# Mutational analysis of a minibinder against a RelE/ParE family toxin

The starting design was an 85-residue minibinder directed at a bacterial toxin of the RelE/ParE family, part of a type II toxin-antitoxin system.

Target sequence: MNGKRITIVETSVFTRRVEKLLNAEEREALVDYLAANPEAGDVMEDLGGIRKVRFAAKGKGKSGGARVIYFYHSDATPLYALTIYAKNEKADLSGDDRKAMRAVVEAIKASWKSRR

Starting binder sequence: MKLLKDFYEIESIEIEKYSSGDVSLTLTAKLKDSKEDESDHLFPEIRIKIKIKDNPEEIKKAIEELKKILEELNDILRIILEILR

Folding the sequences together gives this model.
């Protein structure tokens, strides 16, 4: 039994944005942080369990910090890293962003039902 | 119909060793038909990462797991497209 192995799925948006916000060492630290603390993020309202967690970028501090938007259900499923944005970039997700996020979560959950 | 190979093409599977002795595996896949990636879309390129022990059996199992997750992502994408029209 080794319930600490977490697979992380990165969307295209997450990958492109994380490369702009974090250097290589910070990206490794983020991956390690999420794998060790998959439930650290606060559950966001009305998004089906999507979480938001702050991650402090320790580089030269251009962004000052980042918000990671992700979905995590259990150690039997991947952690889905959906997007990331700078602390001062967005105050909140747009209505269109929320709609897309709900669709992603619904599709993930639907794919599980054939397995349970 | 077998849509996984028609949509996603595996670009690479990269193995990186850490000083801790652990290994990071990263599978990168791109949509086969994506001629010009739309930078705002979630799925033209997917990366699937896992950190495991440096052990041949663990690496073999992890590669198979990453491929299975990619197959599941194809189903997930199909469902997302239906929801969003």
């Amino acid at each position: 039994m080794n319930g600490k192995r977490i697979t992380i799925v990165e969307t295209s948006v997450f990958t492109r944005r994380v490369e702009k916000l974090l250097n290589a060492e910070e990206r490794e630290a983020l991956v390690d942080y999420l794998a060790a603390n998959p439930e650290a993020g606060d559950v966001m309202e009305d998004l089906g369990g999507i979480r938001k967690v702050r991650f402090a970028a320790k580089g030269k501090g251009k962004s000052g910090g980042a918000r990671v938007i992700y979905f995590y259900h259990s150690d039997a499923t991947p952690l889905y890293a959906l997007t990331i944005y700078a602390k001062n970039e967005k105050a909140d997700l747009s209505g269109d962003d929320r709609k897309a996020m709900r669709a992603v979560v619904e599709a993930i959950k639907a794919s599980w039902k054939s397995r349970r | 119909m077998k849509l996984l190979k028609d949509f996603y093409e595996i670009e690479s599977i990269e193995i990186e060793k850490y000083s801790s002795g652990d290994v990071s595996l990263t599978l990168t896949a791109k949509l086969k038909d994506s001629k010009e990636d739309e930078s705002d879309h979630l799925f033209p390129e997917i990366r699937i990462k896992i950190k495991i022990k440096d052990n041949p059996e663990e690496i073999k199992k992890a590669i198979e797991e990453l491929k299975k997750i990619l197959e599941e992502l194809n189903d997930i994408l199909r469902i997302i497209l239906e929801i969003l029209r």

The binder's third strand paired with the target strand running from Ile8 to Glu10, and the preceding binder loop hydrogen-bonded to target Ser12. The binder's helix lay across the target helix bearing Ala103, Val104, Ala107 and Ile108. All structures and binding effects described here were computed, not measured. Each trial mutated the best design so far, termed the baseline, and was judged against it.

Trial 1. K49N/I83V replaced binder Lys49, a third-strand residue salt-bridged to target Glu10, and helical Ile83, which rested on target Ala103. The model output indicated unaltered binding. Asn49 lost the salt bridge but kept the backbone hydrogen bond to target Ile8, while Val83 hardly reached Ala103. Neither original side chain appeared essential.

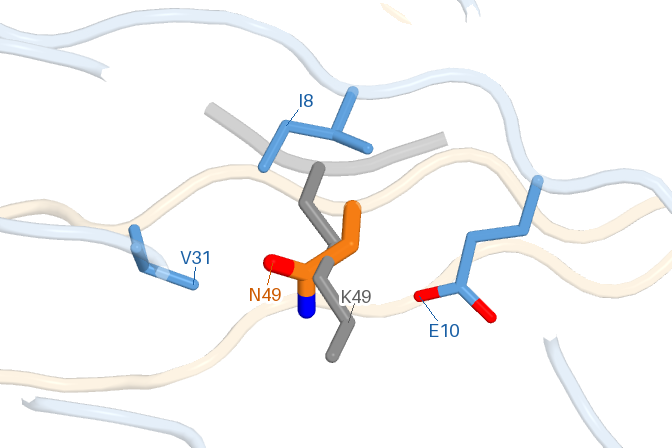
K49N near target Ile8, Glu10 and Val31, with the old side chain in gray, the new one in orange and target residues in blue. Here and below, any dashes link polar atoms that lie close in one sampled model; the discussion ignores those that don't recur across predictions.

Trial 2. H41D/R47H altered loop residue His41, which grazed target Ser12 and Val13, and third-strand Arg47, which touched target Thr15 and formed a salt bridge with Glu19. The binding outlook was likely neutral. Asp41 remained peripheral, and His47 gave up the bridge while retaining the Thr15 contact and the backbone bond to target Glu10. Strand pairing probably mattered more here than charge.

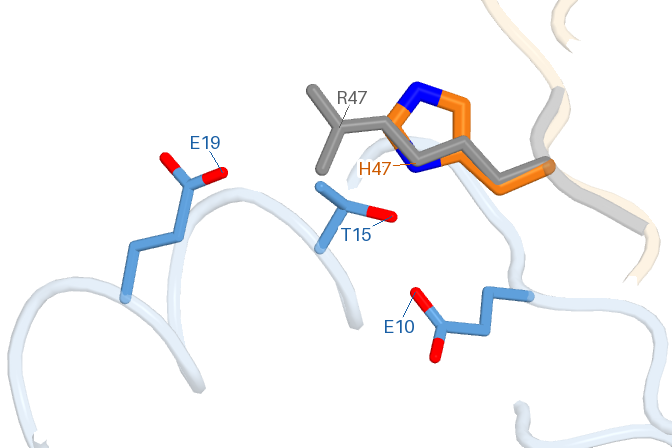
R47H beside target Glu10, Thr15 and Glu19.

Trial 3. K49V/I76S again removed the bridge to target Glu10 and also replaced helical Ile76, which packed against target Ala107, Ile108 and Ser111. Relative to the baseline, the pair was predicted to disfavor complex formation. Val49 preserved the backbone pairing, but the small, polar Ser76 scarcely met the target helix. Since losing Lys49 had been tolerated in trial 1, lost hydrophobic packing at position 76 was the likelier cause.

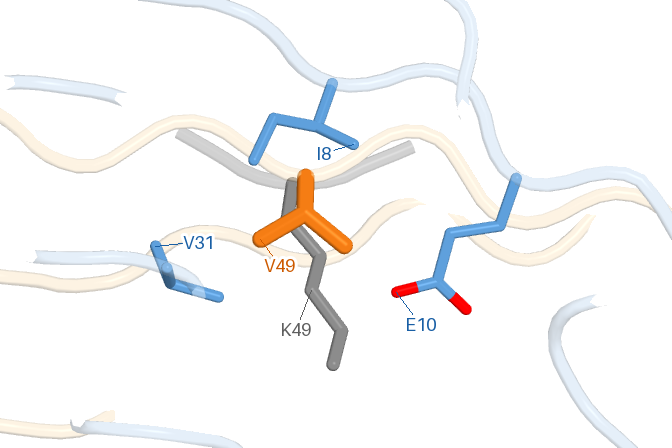
K49V beside target Ile8, Glu10 and Val31.

Trial 4. Y18F/P44K changed first-strand Tyr18, which lay against target Glu28, and loop residue Pro44, which brushed target Ser12. In silico, affinity was on par with the baseline. Phe18 maintained the ring contact. Lys44, which unlike proline has a backbone NH, formed a backbone hydrogen bond to Ser12, with no evident net benefit.

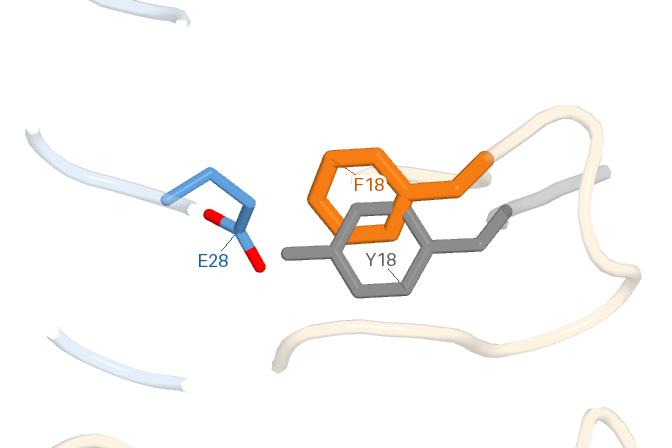
Y18F next to target Glu28.

Trial 5. I48T substituted the third-strand isoleucine that packed against target Val9. The model pointed to impaired binding. Thr48 still touched Val9, but binder Glu45 lost its backbone pairing with target Ser12. Threonine keeps isoleucine's branched shape while being smaller and polar, so it presumably suited this hydrophobic contact less well.

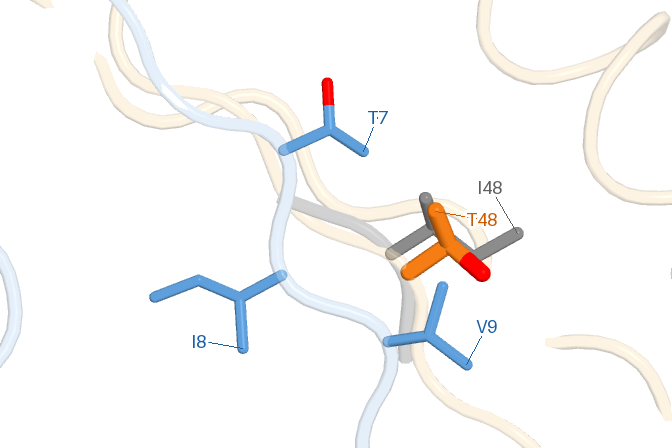
I48T alongside target Thr7, Ile8 and Val9.

Trial 6. I46V shortened a third-strand residue that only skimmed the target from Val9 to Ser12. The predicted effect on binding was neutral. Val46 kept a faint contact with target Glu10, and binder Leu42 lost its hydrogen bonds to Ser12. A slightly smaller hydrophobic side chain seemed to be adequate here.

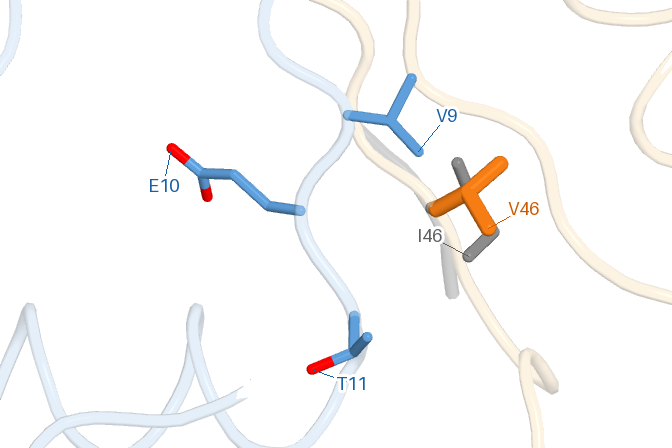
I46V near target Val9, Glu10 and Thr11.

Trial 7. I48V/I83L changed the binder residues lying against target Val9 and Ala103, respectively. The combination seemed, in the model, to make complex formation less favorable. Both contacts persisted, and Leu83 also reached target Glu106, so the contacts did not explain the decline. Together with trial 5, the result suggested that position 48 needed the bulk of isoleucine, although I83L could not be excluded.

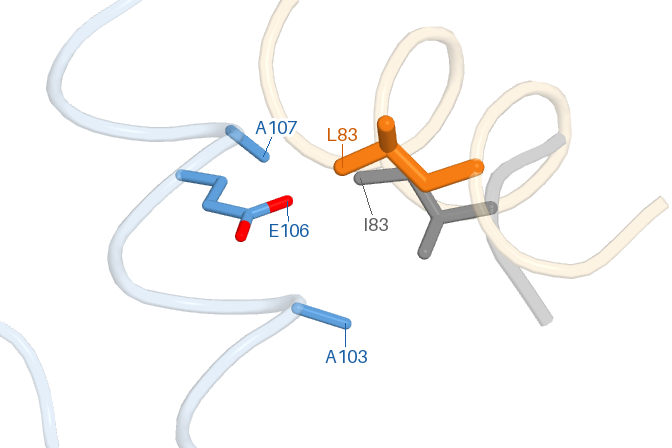
I83L facing target Ala103, Glu106 and Ala107.

Trial 8. S24R/L73V replaced second-strand Ser24, which had no stable target contact, and helical Leu73, which packed against target Val9. Computed affinity improved over the baseline. Arg24 formed salt bridges with target Glu28 and Asp32 and lay against Val31, whereas Val73 largely withdrew from Val9. A positive side chain plausibly suited this acidic patch, but the gain could not be assigned to either mutation alone. Both were carried forward.

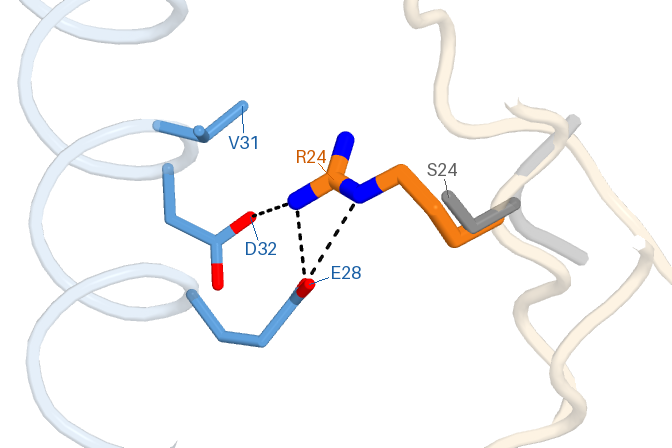
S24R with target Glu28, Val31 and Asp32.

Trial 9. K53P/I80L altered Lys53, a third-strand residue with no lasting target contact, and helical Ile80, which sat on target Val104 and Ala107. The model returned unaltered binding. Pro53 just reached target Arg5, and Leu80 extended the helix packing to Ala103. Binder Leu42 meanwhile lost its bonds to target Ser12, which may have offset any benefit.

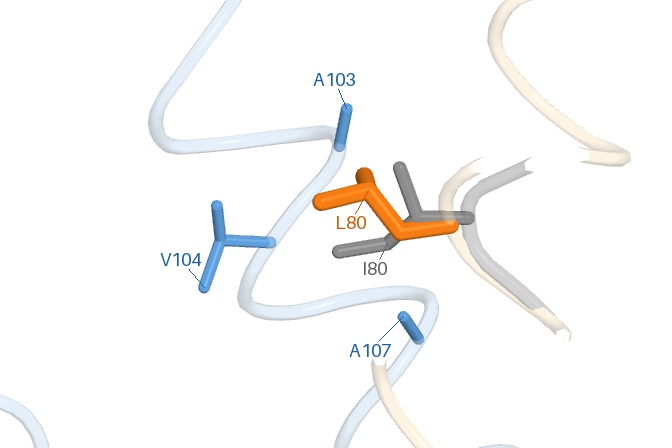
I80L against target Ala103, Val104 and Ala107.

Trial 10. I76V/I80A reduced Ile76, now against target Tyr80, Ala107 and Ile108, and Ile80, against target Val104 and Ala107. The outlook for binding was likely neutral. Val76 held Ala107 and Ile108, while Ala80 made only glancing contact. Binder Val73 and Ile83 gained packing on the target, perhaps in compensation.

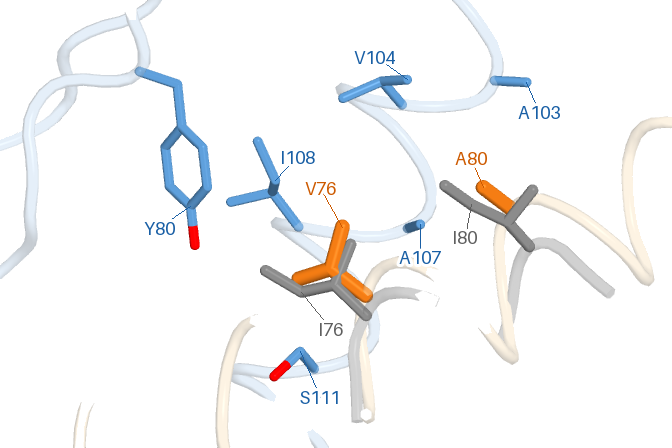
I76V/I80A opposite target Tyr80, Ala103, Val104, Ala107, Ile108 and Ser111.

Trial 11. E16K reversed the charge of first-strand Glu16, which lay close to the similarly charged target Glu28. Complex formation was predicted to be unaffected. Lys16 turned the repulsion into a salt bridge, although binder Leu42 again lost its bonds to target Ser12. Surface salt bridges compete with water, and this one may have been worth little.

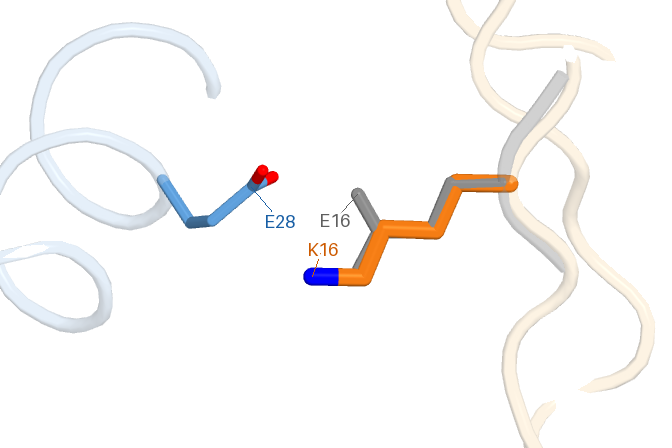
E16K next to target Glu28.

Trial 12. P44H/I46K replaced Pro44, in light contact with target Ser12, and Ile46, in light contact with target Glu10 and Ser12. In silico, affinity fell far below the baseline. Both new side chains touched the target only marginally, and binder Leu42 and Glu45 lost hydrogen bonds to Ser12. Similar losses had been tolerated before, so they were an insufficient explanation. A charge at hydrophobic position 46 may have disturbed the strand's packing, though His44 could also have contributed.

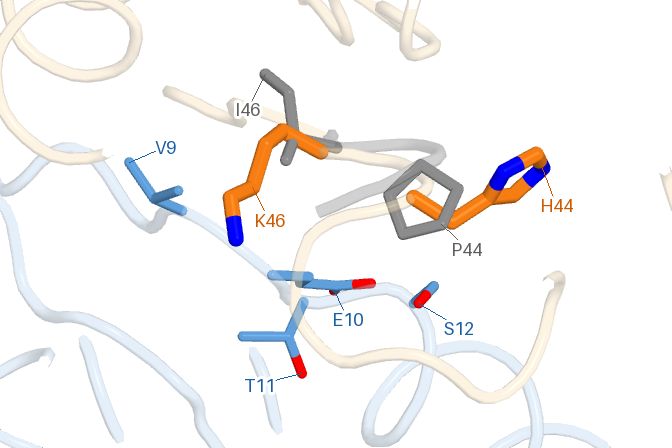
P44H/I46K near target Val9, Glu10, Thr11 and Ser12.

Trial 13. R24V/D40V removed Arg24, bridged to target Glu28 and Asp32, and loop residue Asp40, which grazed target Val13 and Arg16. The model output showed essentially unchanged binding. Neither valine engaged the target, but binder Tyr18 now packed against Glu28, Val31 and Asp32. The ring may have stood in for the arginine, or the salt bridges may have contributed less to trial 8 than their geometry implied.

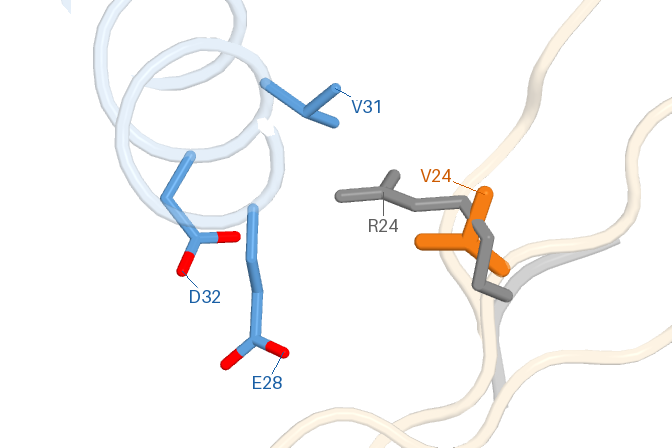
R24V with target Glu28, Val31 and Asp32.

Trial 14. P44E changed only the loop proline that brushed target Ser12. The binding outlook was likely positive. Glu44 made a backbone hydrogen bond to Ser12, probably enabled by the removal of the proline ring. Lys44 had made such a bond without a gain in trial 4, however, so this explanation was incomplete. P44E joined the baseline.

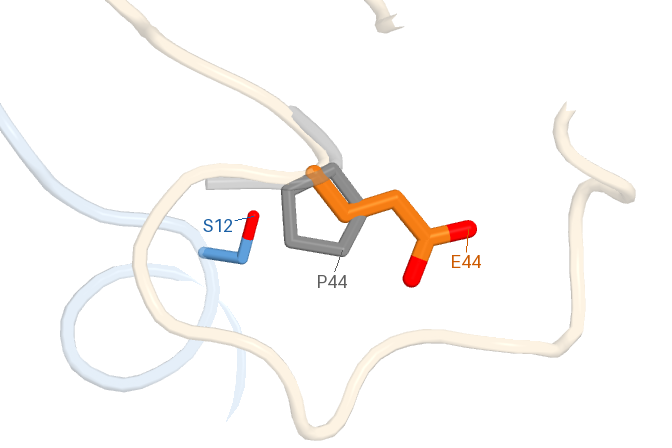
P44E beside target Ser12.

Trial 15. D40I/I76M replaced Asp40, barely in reach of target Val13, and Ile76, packed against target Tyr80, Ala107 and Ile108. Relative to the baseline, modelled complex formation was unaffected. Ile40 made no persistent contact, and Met76 engaged the same target residues as isoleucine. Position 76 appeared to need hydrophobic character more than a particular shape.

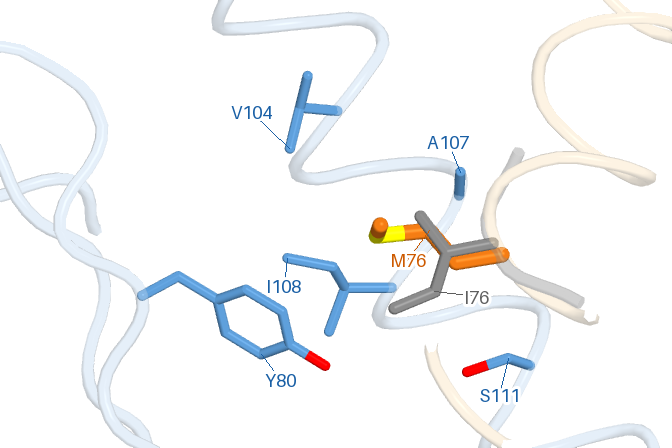
I76M among target Tyr80, Val104, Ala107, Ile108 and Ser111.

Trial 16. F43M/E44A altered loop residues Phe43, which rested on target Val104, and Glu44, whose backbone bonded to target Ser12. Computed affinity matched the baseline. Met43 lost the Val104 contact, while Ala44 retained the hydrogen bond. This suggested that neither the aromatic ring nor the glutamate side chain was required.

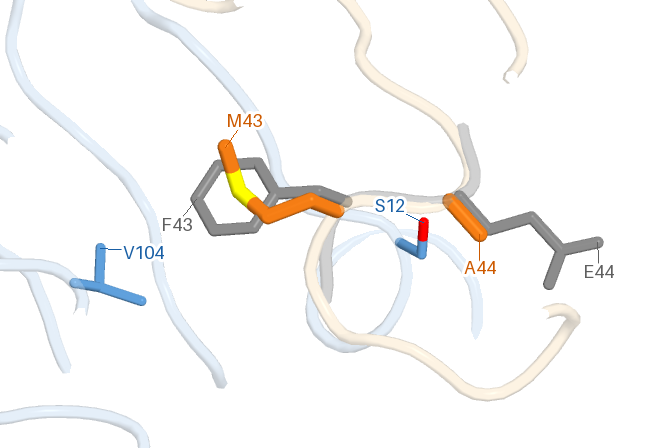
F43M/E44A near target Ser12 and Val104.

Trial 17. Y18F, now tested alone, removed the hydroxyl from Tyr18, which in this baseline hydrogen-bonded to target Glu28. The model indicated no change in binding. Phe18 packed against Glu28 instead, so the polar bond appeared replaceable, consistent with trial 4.

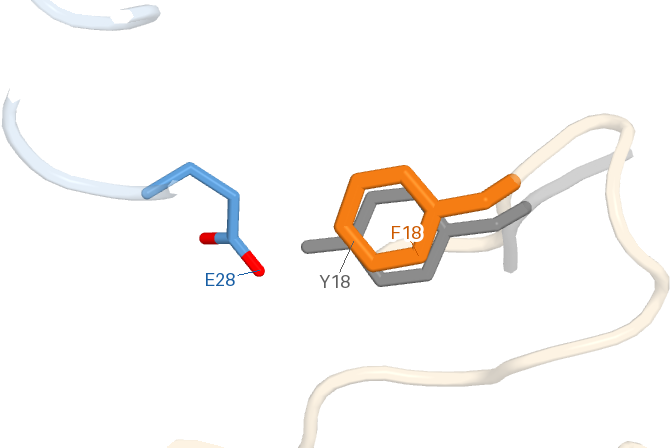
Y18F beside target Glu28.

Trial 18. L42Y/I80L replaced loop residue Leu42, which touched target Thr11 and Val13 and paired with the Ser12 backbone, and Ile80, which lay on target Val104 and Ala107. The predicted effect on binding was positive. Tyr42 kept the leucine's contacts and also reached target Leu82, Met101 and Val104, while Leu80 added Ala103. Because I80L had brought no gain in trial 9, the larger ring covering a hydrophobic patch was the likelier cause, though it was never tested alone. Both mutations were retained.

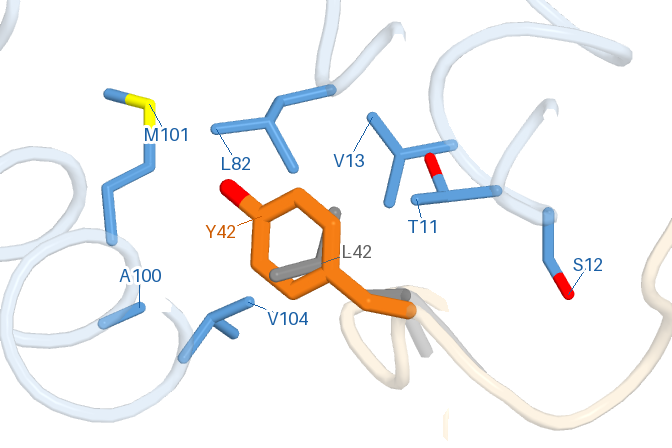
L42Y among target Thr11, Ser12, Val13, Leu82, Ala100, Met101 and Val104.

Trial 19. I76V trimmed the helical residue packed against target Tyr80, Ala107 and Ile108. In the model, this seemed to leave complex formation unaffected. Val76 lost Tyr80 but held Ala107 and Ile108, and binder Val73 regained target Val9. As in trial 10, a smaller hydrophobic residue apparently sufficed.

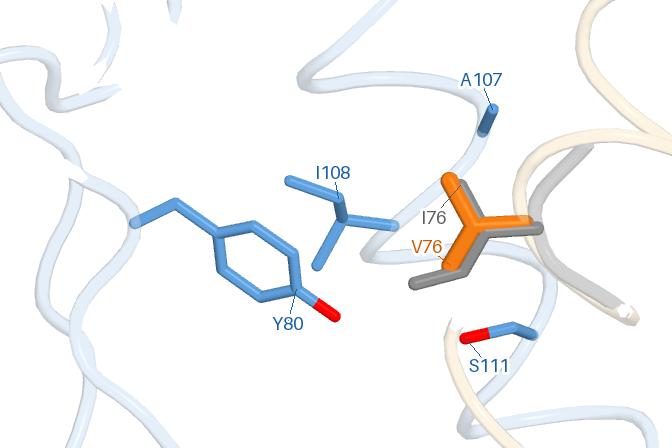
I76V facing target Tyr80, Ala107, Ile108 and Ser111.

The best design overall emerged from trial 18 and carried S24R/L42Y/P44E/L73V/I80L. Its interface was modelled with confidence, and it was predicted to bind far better than the starting design.

Final binder sequence: MKLLKDFYEIESIEIEKYSSGDVRLTLTAKLKDSKEDESDHYFEEIRIKIKIKDNPEEIKKAIEELKKILEEVNDILRILLEILR

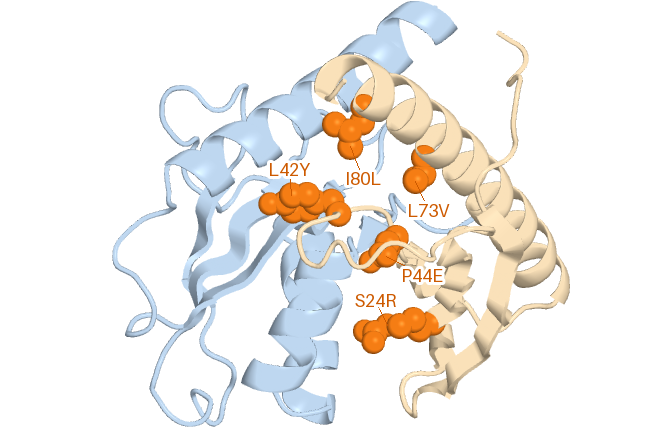
The final complex, with the target in pale blue, the binder in pale orange and the side chains that differ from the start as orange spheres.

Taken together, the predictions favored a binder that paired its backbone with target Ile8, Glu10 and Ser12 and surrounded that pairing with hydrophobic packing. On the binder, they favored isoleucine at position 48 against target Val9, isoleucine or valine at 46, and a nonpolar residue at 76 against target Ala107 and Ile108. In the loop, they favored tyrosine at 42, reaching target Leu82, Met101 and Val104, and a residue at 44 whose backbone could bond to Ser12, such as glutamate or alanine. Arg24 complemented target Glu28 and Asp32, but like the other salt bridges tested, its contacts appeared dispensable, and positions 80 and 83 tolerated smaller side chains. The predictions argued against shrinking position 48, placing a small polar residue at 76 and, most strongly, combining lysine at 46 with histidine at 44.